# Design review: a nanobody against a bacterial aspartyl protease

The target is a bacterial aspartyl protease: MGITNATLKMKNPVDPSRIFEGIFLVDTGAQYSVLPRRVWEQLGLKPQRTQKFSLADGTVIERPIGSAFVEFKDVESATQVVLGEEGDSAILGVVTLETFGLVMNPFTRELLPAHLML

The starting nanobody is: QVQLVESGGGLVQAGGSLRLSCAASGFTYTIRFMAWFRRAPGKEREFVAAIHTTGPIIFYTDSVKGRFTISRDHAKNTVSLQMNSLRPEDTAVYYCAANVFSPYGIRDYEKIYWGQGTRVTVSA

This is the structural model for those sequences.
Amino acid sequence: MGITNATLKMKNPVDPSRIFEGIFLVDTGAQYSVLPRRVWEQLGLKPQRTQKFSLADGTVIERPIGSAFVEFKDVESATQVVLGEEGDSAILGVVTLETFGLVMNPFTRELLPAHLML
Amino acid sequence: QVQLVESGGGLVQAGGSLRLSCAASGFTYTIRFMAWFRRAPGKEREFVAAIHTTGPIIFYTDSVKGRFTISRDHAKNTVSLQMNSLRPEDTAVYYCAANVFSPYGIRDYEKIYWGQGTRVTVSA
């Protein structure tokens, strides 16, 4: 089964009554999930650190990183997210998938349980 | 210049073995997975196997489980496919593929890089 989009609820960890529910593009090329500016401002998320990213032309930018609770298919977890700019898409990245114990095969786009090793 | 170069294809009798190799070069972004696909005559390209570059995650299509083994030599940036117990149905052109982490803001990083393919023929 191939998945392009996922419906997620994002919540402010300090005030979980502040919720955003929407469609996120599943992007196996993105390490972090990204919230557009309007979304993370609505949630009231605060920057906790900055992260450097490369643009396609090799330019290096910095973006703030925050924390959110995320709910997917009635399972809730915590994830770091990029506090994005207004023009950024809502992205579900690898870090967030991994907090749910999931891995996506990027070639078939099947979303599968990750094997856990002890 | 991004390149994926396959080698190791050939003609083999049913029940035999072959080892395919794929060398990746020219990538400026981190490769997350490398994979093998195949295209049989008259059919669409199908997924065969994939391996995560640094972790233990490996995927196989059901028809090759137990017969094919994908492996990676991290130091040489190569991936191999050991194909045992070959059947005529395994006859195909085998393609190497790679998936990478993307520059920020690039939405089409579902893009898969492809090799030119290496032909495998399994005779009855």
């Amino acid at each position: 089964m191939g998945i392009t989009n996922a419906t997620l609820k994002m919540k402010n960890p300090v005030d979980p009554s502040r919720i955003f529910e929407g469609i996120f593009l599943v992007d196996t090329g993105a390490q972090y999930s990204v919230l557009p500016r309007r979304v993370w401002e609505q949630l009231g998320l605060k920057p906790q650190r900055t992260q450097k990213f490369s643009l396609a032309d090799g330019t290096v930018i910095e973006r703030p990183i925050g924390s959110a609770f995320v709910e997917f298919k009635d399972v809730e977890s915590a994830t770091q997210v990029v506090l994005g700019e207004e023009g950024d898409s809502a992205i579900l990245g690898v870090v967030t998938l991994e907090t749910f114990g999931l891995v996506m095969n990027p070639f078939t786009r099947e979303l599968l349980p990750a094997h856990l090793m002890l | 210049q991004v390149q994926l170069v396959e080698s190791g294809g050939g003609l083999v009798q049913a029940g035999g073995s072959l080892r395919l190799s794929c060398a990746a070069s020219g990538f400026t972004y981190t490769i997350r997975f490398m994979a093998w696909f195949r295209r049989a005559p008259g059919k669409e390209r199908e997924f065969v196997a994939a391996i995560h570059t640094t972790g233990p995650i490996i995927f196989y299509t059901d028809s090759v489980k137990g017969r094919f083994t994908i492996s990676r030599d991290h130091a040489k940036n190569t991936v191999s496919l050991q194909m045992n117990s070959l059947r005529p149905e395994d006859t195909a052109v085998y393609y190497c593929a790679a998936n990478v982490f993307s520059p920020y803001g690039i939405r089409d990083y579902e893009k898969i890089y492809w090799g030119q393919g290496t032909r495998v023929t399994v005779s009855a």

The site has two main parts. On one side, the target's P106 and F107 sit on a loop that meets nanobody residues from the framework and all three CDRs (the antigen-binding loops), while CDR2 covers the neighboring strands. On the other, CDR3 lies against the target's G29 to Q31 loop and its F53 to A56 segment.

Numbering runs sequentially along each chain rather than by an antibody scheme, and residues belong to the nanobody unless assigned to the target. All structures and outcomes here are computed rather than measured, so real binding may differ. Each variant is built on the reference, the best design so far, which is initially the starting nanobody.

## F to P at position 59

F59 in CDR2 rests on the target's strand residues V103, N105 and L112. There is reason to expect that proline here makes binding much weaker. The variant has no reliable pose. Proline removes the aromatic surface and a backbone NH, so lost packing and a distorted backbone may both contribute.

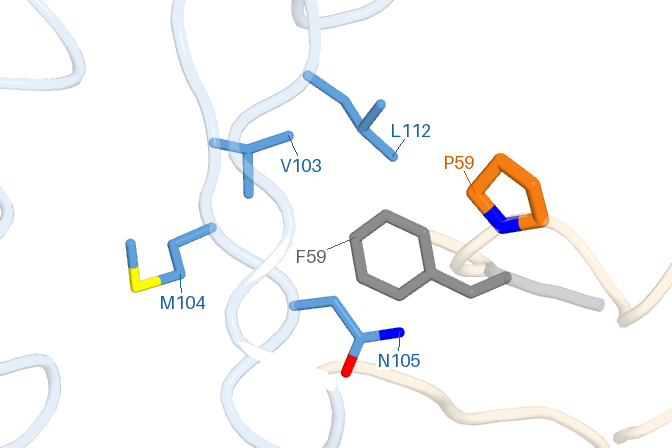
F to P at position 59 is overlaid on the earlier pose near target V103, N105 and L112, with the old side chain gray, the new one orange and target residues blue. Each close-up shows one of several predicted models, with close polar atoms joined by dashes; the text goes by what most predictions agree on, which may be fewer bonds.

## P to W at position 103

P103 in CDR3 touches the target's L55 and A56. Tryptophan is predicted to be unfavorable for binding. Its placement is uncertain, but exchanging a compact, rigid residue for a bulky one could crowd the site or loosen the loop.

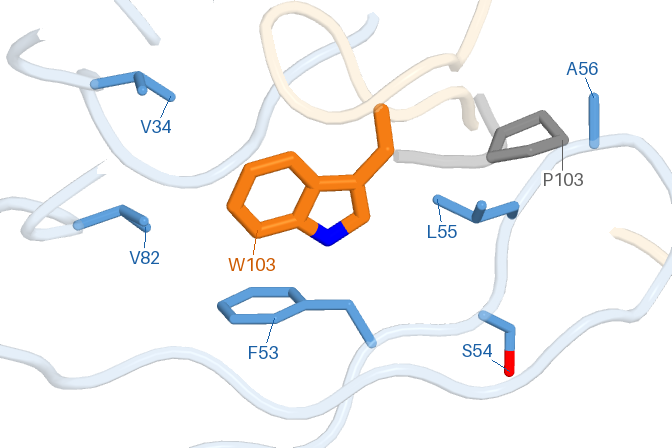
P to W at position 103 is shown with the target's F53 to A56 segment.

## Y to S at position 104

Y104 in CDR3 lies among the target's F53, L55, I61, R63, V82 and D88. It also hydrogen bonds to that aspartate and, backbone to backbone, to target S54. Given serine, the variant is expected to fall short of the reference in binding. No dependable pose emerges. The likely cost is the loss of broad packing with nothing elsewhere to compensate.

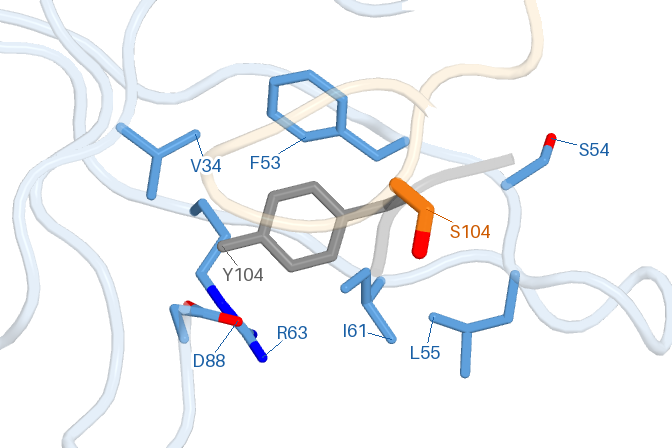
Y to S at position 104 is overlaid on the earlier pose near target F53, L55, I61 and D88.

## R to S at position 32 and F to E at position 59

R32 in CDR1 hydrogen bonds to the backbone of target T28 and touches target V94, while F59 covers the strand patch. Together, these mutations are expected to make binding much weaker. The new contacts are unresolved. A carboxylate seems a poor match for a largely nonpolar patch, though the pair does not separate the two effects.

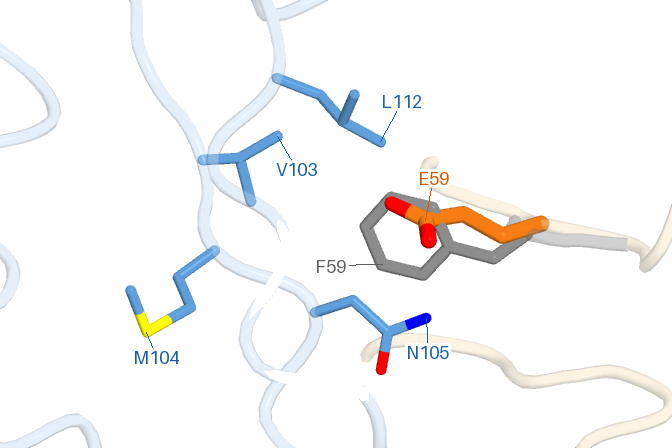
F to E at position 59 is overlaid on the earlier pose near target V103, N105 and L112.

## F to G at position 101

F101 in CDR3 leans on the target's A30 and Q31. Glycine is modelled as unfavorable for binding. The variant cannot be placed with confidence. Removing the ring probably costs packing and leaves CDR3 more flexible.

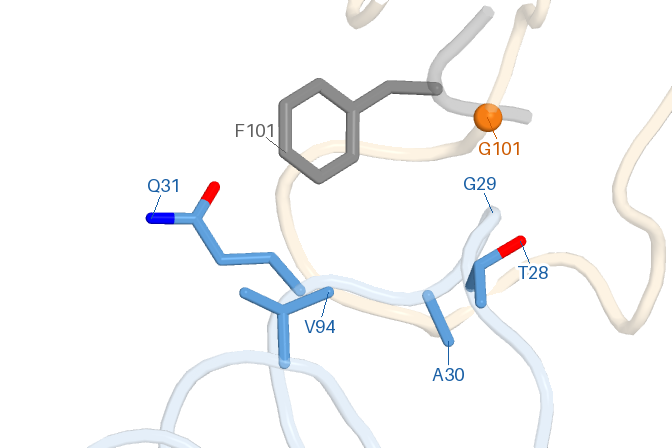
F to G at position 101 is overlaid on the earlier pose beside the target's T28 to Q31 loop.

## V to G at position 100

V100 in CDR3 only grazes the target's G29. Given glycine, the variant is expected to fall far short of the reference in binding. Its pose is uncertain, and so small a contact does not explain the loss. Valine may instead support the shape of CDR3, since its branched side chain restricts the backbone.

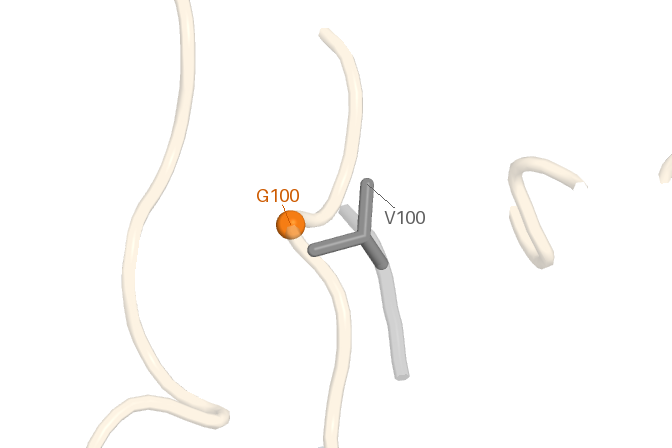
V to G at position 100 is overlaid on the earlier pose, with no target residue close enough to draw.

## Y to F at position 104 and I to N at position 106

Y104 combines aromatic packing with a hydrogen bond to target D88, and I106, also in CDR3, touches target A56. There is reason to expect that this pair weakens binding, so the starting nanobody remains the reference. There is no trustworthy pose to inspect. Phenylalanine lacks the hydroxyl and asparagine makes a nonpolar position polar, and either could be responsible.

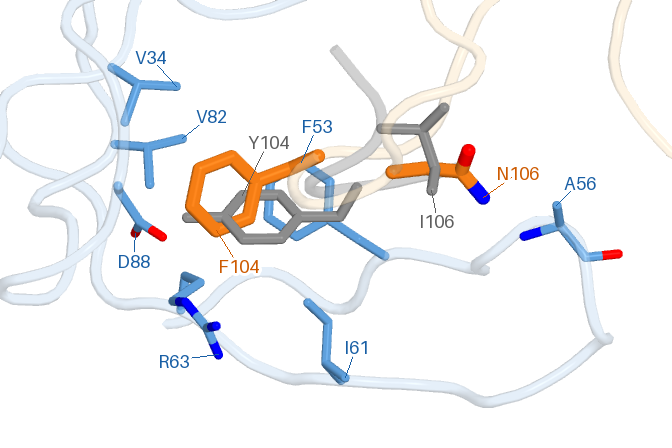
Y to F at position 104 and I to N at position 106 are shown with target F53, A56, V82 and D88.

## G to R at position 55 and Y to R at position 104

G55 in CDR2 has no consistent contact with the target, whereas Y104 is extensively packed. The pair is predicted to be favorable for binding, and both mutations enter the reference.

The pose shifts. R55 forms a salt bridge with E98 on a target helix, while R104 only brushes target S54 and L55. P103 and G105 gain backbone hydrogen bonds to target A56 and S54, respectively. F101 trades target Q31 for target T28, and S102 loses its backbone bond to target G29. The charge pair and new backbone pairing plausibly outweigh the lost tyrosine contacts, but this variant cannot credit either mutation alone.

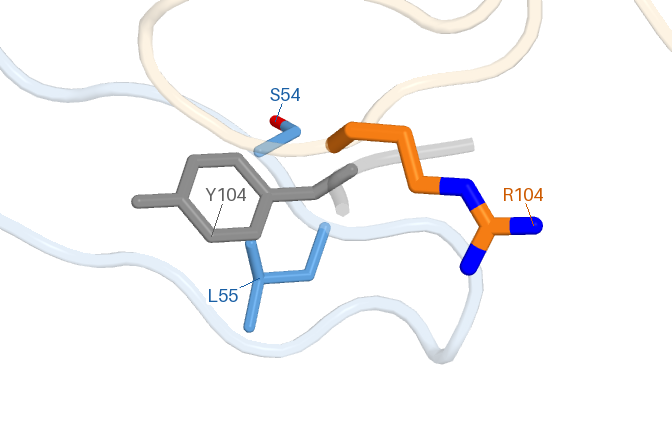
Y to R at position 104 is shown near target S54 and L55, with the old binder overlaid on the new pose.

## F to Y at position 33

F33 in CDR1 sits against the target's P106 and F107. Given tyrosine, the variant is expected to surpass the reference in binding, and it takes over that role. Y33 keeps the same partners, and R104 gains a backbone hydrogen bond to target S54. Keeping the ring preserves the packing, but the hydroxyl has no evident partner on the target, so the benefit may be indirect.

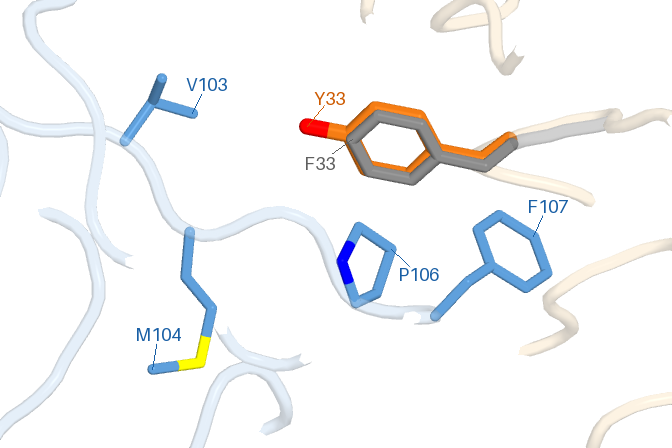
F to Y at position 33 is shown with target P106 and F107.

## R to L at position 55

R55 pairs with the target's E98. There is reason to expect that leucine makes binding much weaker, so arginine stays. The variant yields no convincing pose. Leucine cannot form a salt bridge, which suggests that this charge pair is an important anchor for the shifted arrangement.

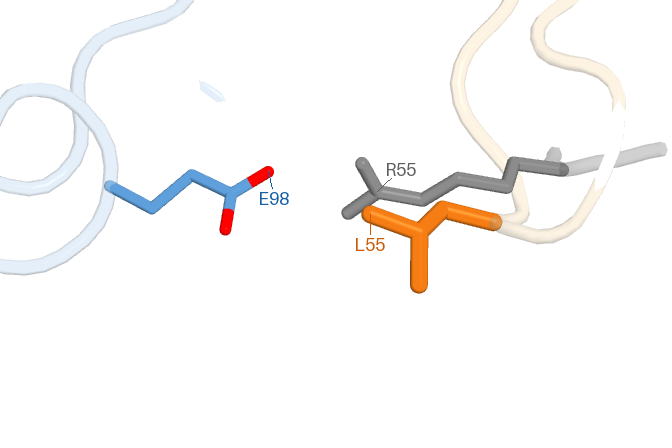
R to L at position 55 is shown with target E98.

## R to H at position 107

In the current reference, R107 in CDR3 forms a salt bridge with target D27 and lies against target I91. Histidine is computed to be unfavorable for binding and is not kept. H107 hydrogen bonds to target D27 and touches target A30. Shorter and mostly uncharged, it probably replaces only part of arginine's attraction to the carboxylate.

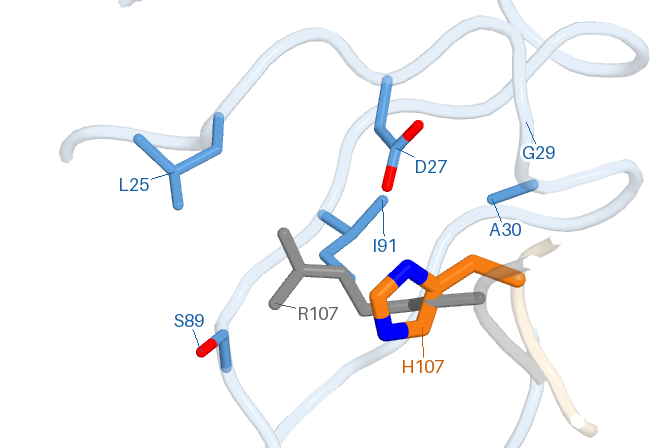
R to H at position 107 is shown with target D27, A30 and I91.

## G to H at position 105

G105 in CDR3 makes a backbone hydrogen bond with target S54. Given histidine, predicted binding falls far below that of the reference. The pose moves, H105 makes only glancing contact with target L55, and R107 loses its packing against target I91. The backbone pairing seems to need the close approach or unusual backbone angles that glycine allows.

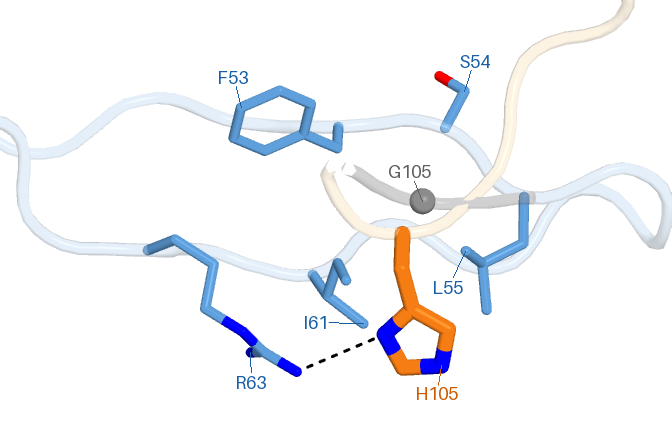
G to H at position 105 is shown with target F53, S54 and L55.

## S to I at position 102

S102 in CDR3 now has no stable partner on the target. Isoleucine is expected to make binding stronger and is carried forward. It touches target A56 only lightly, while R32 gains a hydrogen bond to target T28. So little direct contact hardly explains the gain, though a branched side chain may help steady the loop.

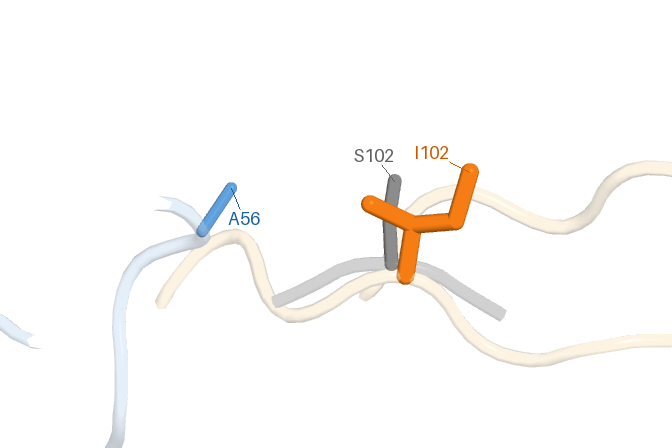
S to I at position 102 is shown with target A56.

## P to N at position 103 and I to M at position 106

P103 lies along target S54 and L55 and bonds to the backbone of target A56. I106 now sits against the target's nonpolar V34, F53 and V82. The pair is predicted to be strongly unfavorable for binding, and neither mutation is kept.

N103 touches target A56 without the backbone bond, and M106 meets target F53 and R63. R104 loses its bond to target S54, while R32 loses a hydrogen bond to target T28 and E110 no longer packs there. Two more flexible residues may disturb the fit of the whole loop, though their shares are unknown.

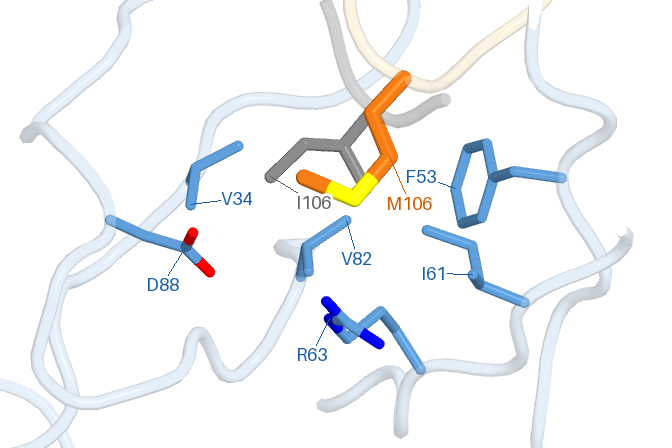
I to M at position 106 is shown with target V34, F53, R63 and V82.

## R to H at position 32

R32 hydrogen bonds to both the backbone and side chain of target T28. Given histidine, the variant is expected to surpass the reference in binding, and replaces it. H32 has no persistent target contact, E110 loses its hydrogen bond and packing with target T28, and N99 loses contact with target P106. These losses do not explain the improvement.

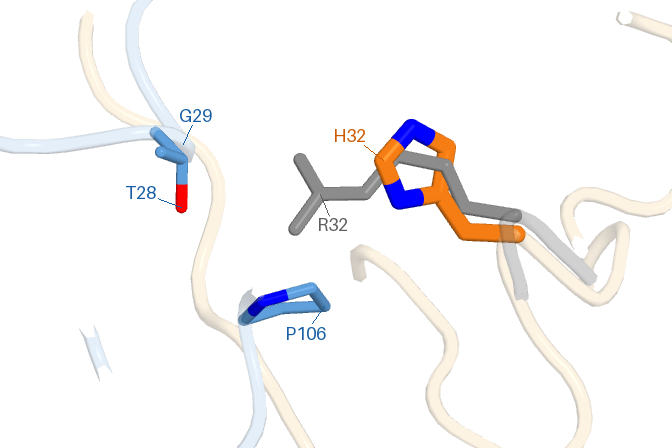
R to H at position 32 is shown with target T28, G29 and P106.

## F to S at position 59

F59 still covers the target's V103, N105 and L112. There is reason to expect that serine makes binding much weaker, so phenylalanine stays. S59 hydrogen bonds to target N105, and A97 gains contact with target F107. Neither appears to make up for the ring's packing, a reading consistent with the proline and glutamate variants.

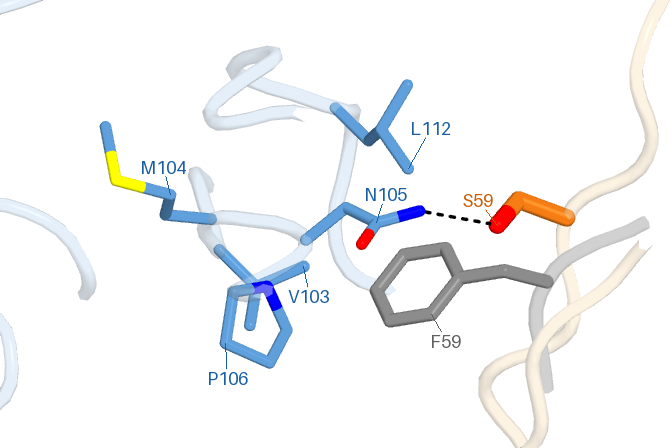
F to S at position 59 is shown with target V103, N105 and L112.

## The final design

The best design overall is: QVQLVESGGGLVQAGGSLRLSCAASGFTYTIHYMAWFRRAPGKEREFVAAIHTTRPIIFYTDSVKGRFTISRDHAKNTVSLQMNSLRPEDTAVYYCAANVFIPRGIRDYEKIYWGQGTRVTVSA

It carries R to H at position 32, F to Y at position 33, G to R at position 55, S to I at position 102 and Y to R at position 104. Its predicted binding is far better than that of the starting nanobody, and its interface is modelled with confidence.

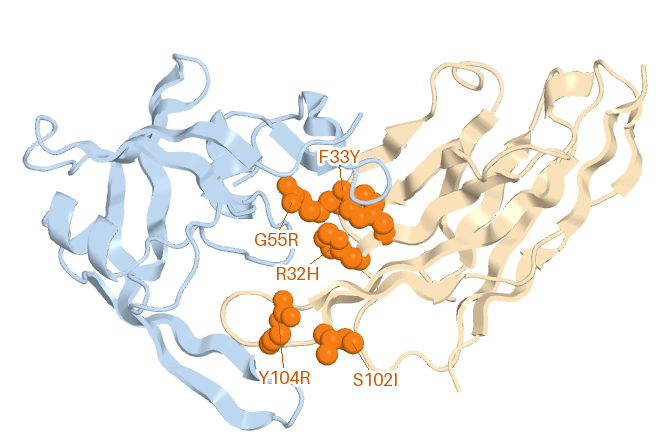
The final complex is shown with the target pale blue, the nanobody pale orange and side chains that differ from the start as orange spheres.

## What this target wants from a binder

The predictions favor a largely aromatic and nonpolar surround for target F107, supplied by Y33, A35, F37, F47, A50, N99 and I112, although only position 33 is varied here. Beside it, they favor phenylalanine at position 59 over the strand patch. They also favor arginines at positions 55 and 107, opposite target E98 and D27, respectively.

Along the target's S54 to A56, the preferred CDR3 pairs through its backbone, using P103, R104 and G105. F101 and I106 add nonpolar packing on either side, and branched residues at positions 100 and 102 may support the loop's shape. Arginine at position 104 is supported only alongside R55, and the preference for histidine at position 32 remains unexplained.

The predictions argue against proline or polar residues at position 59, removing either salt bridge, glycine at positions 100 or 101, and bulky residues at positions 103 or 105.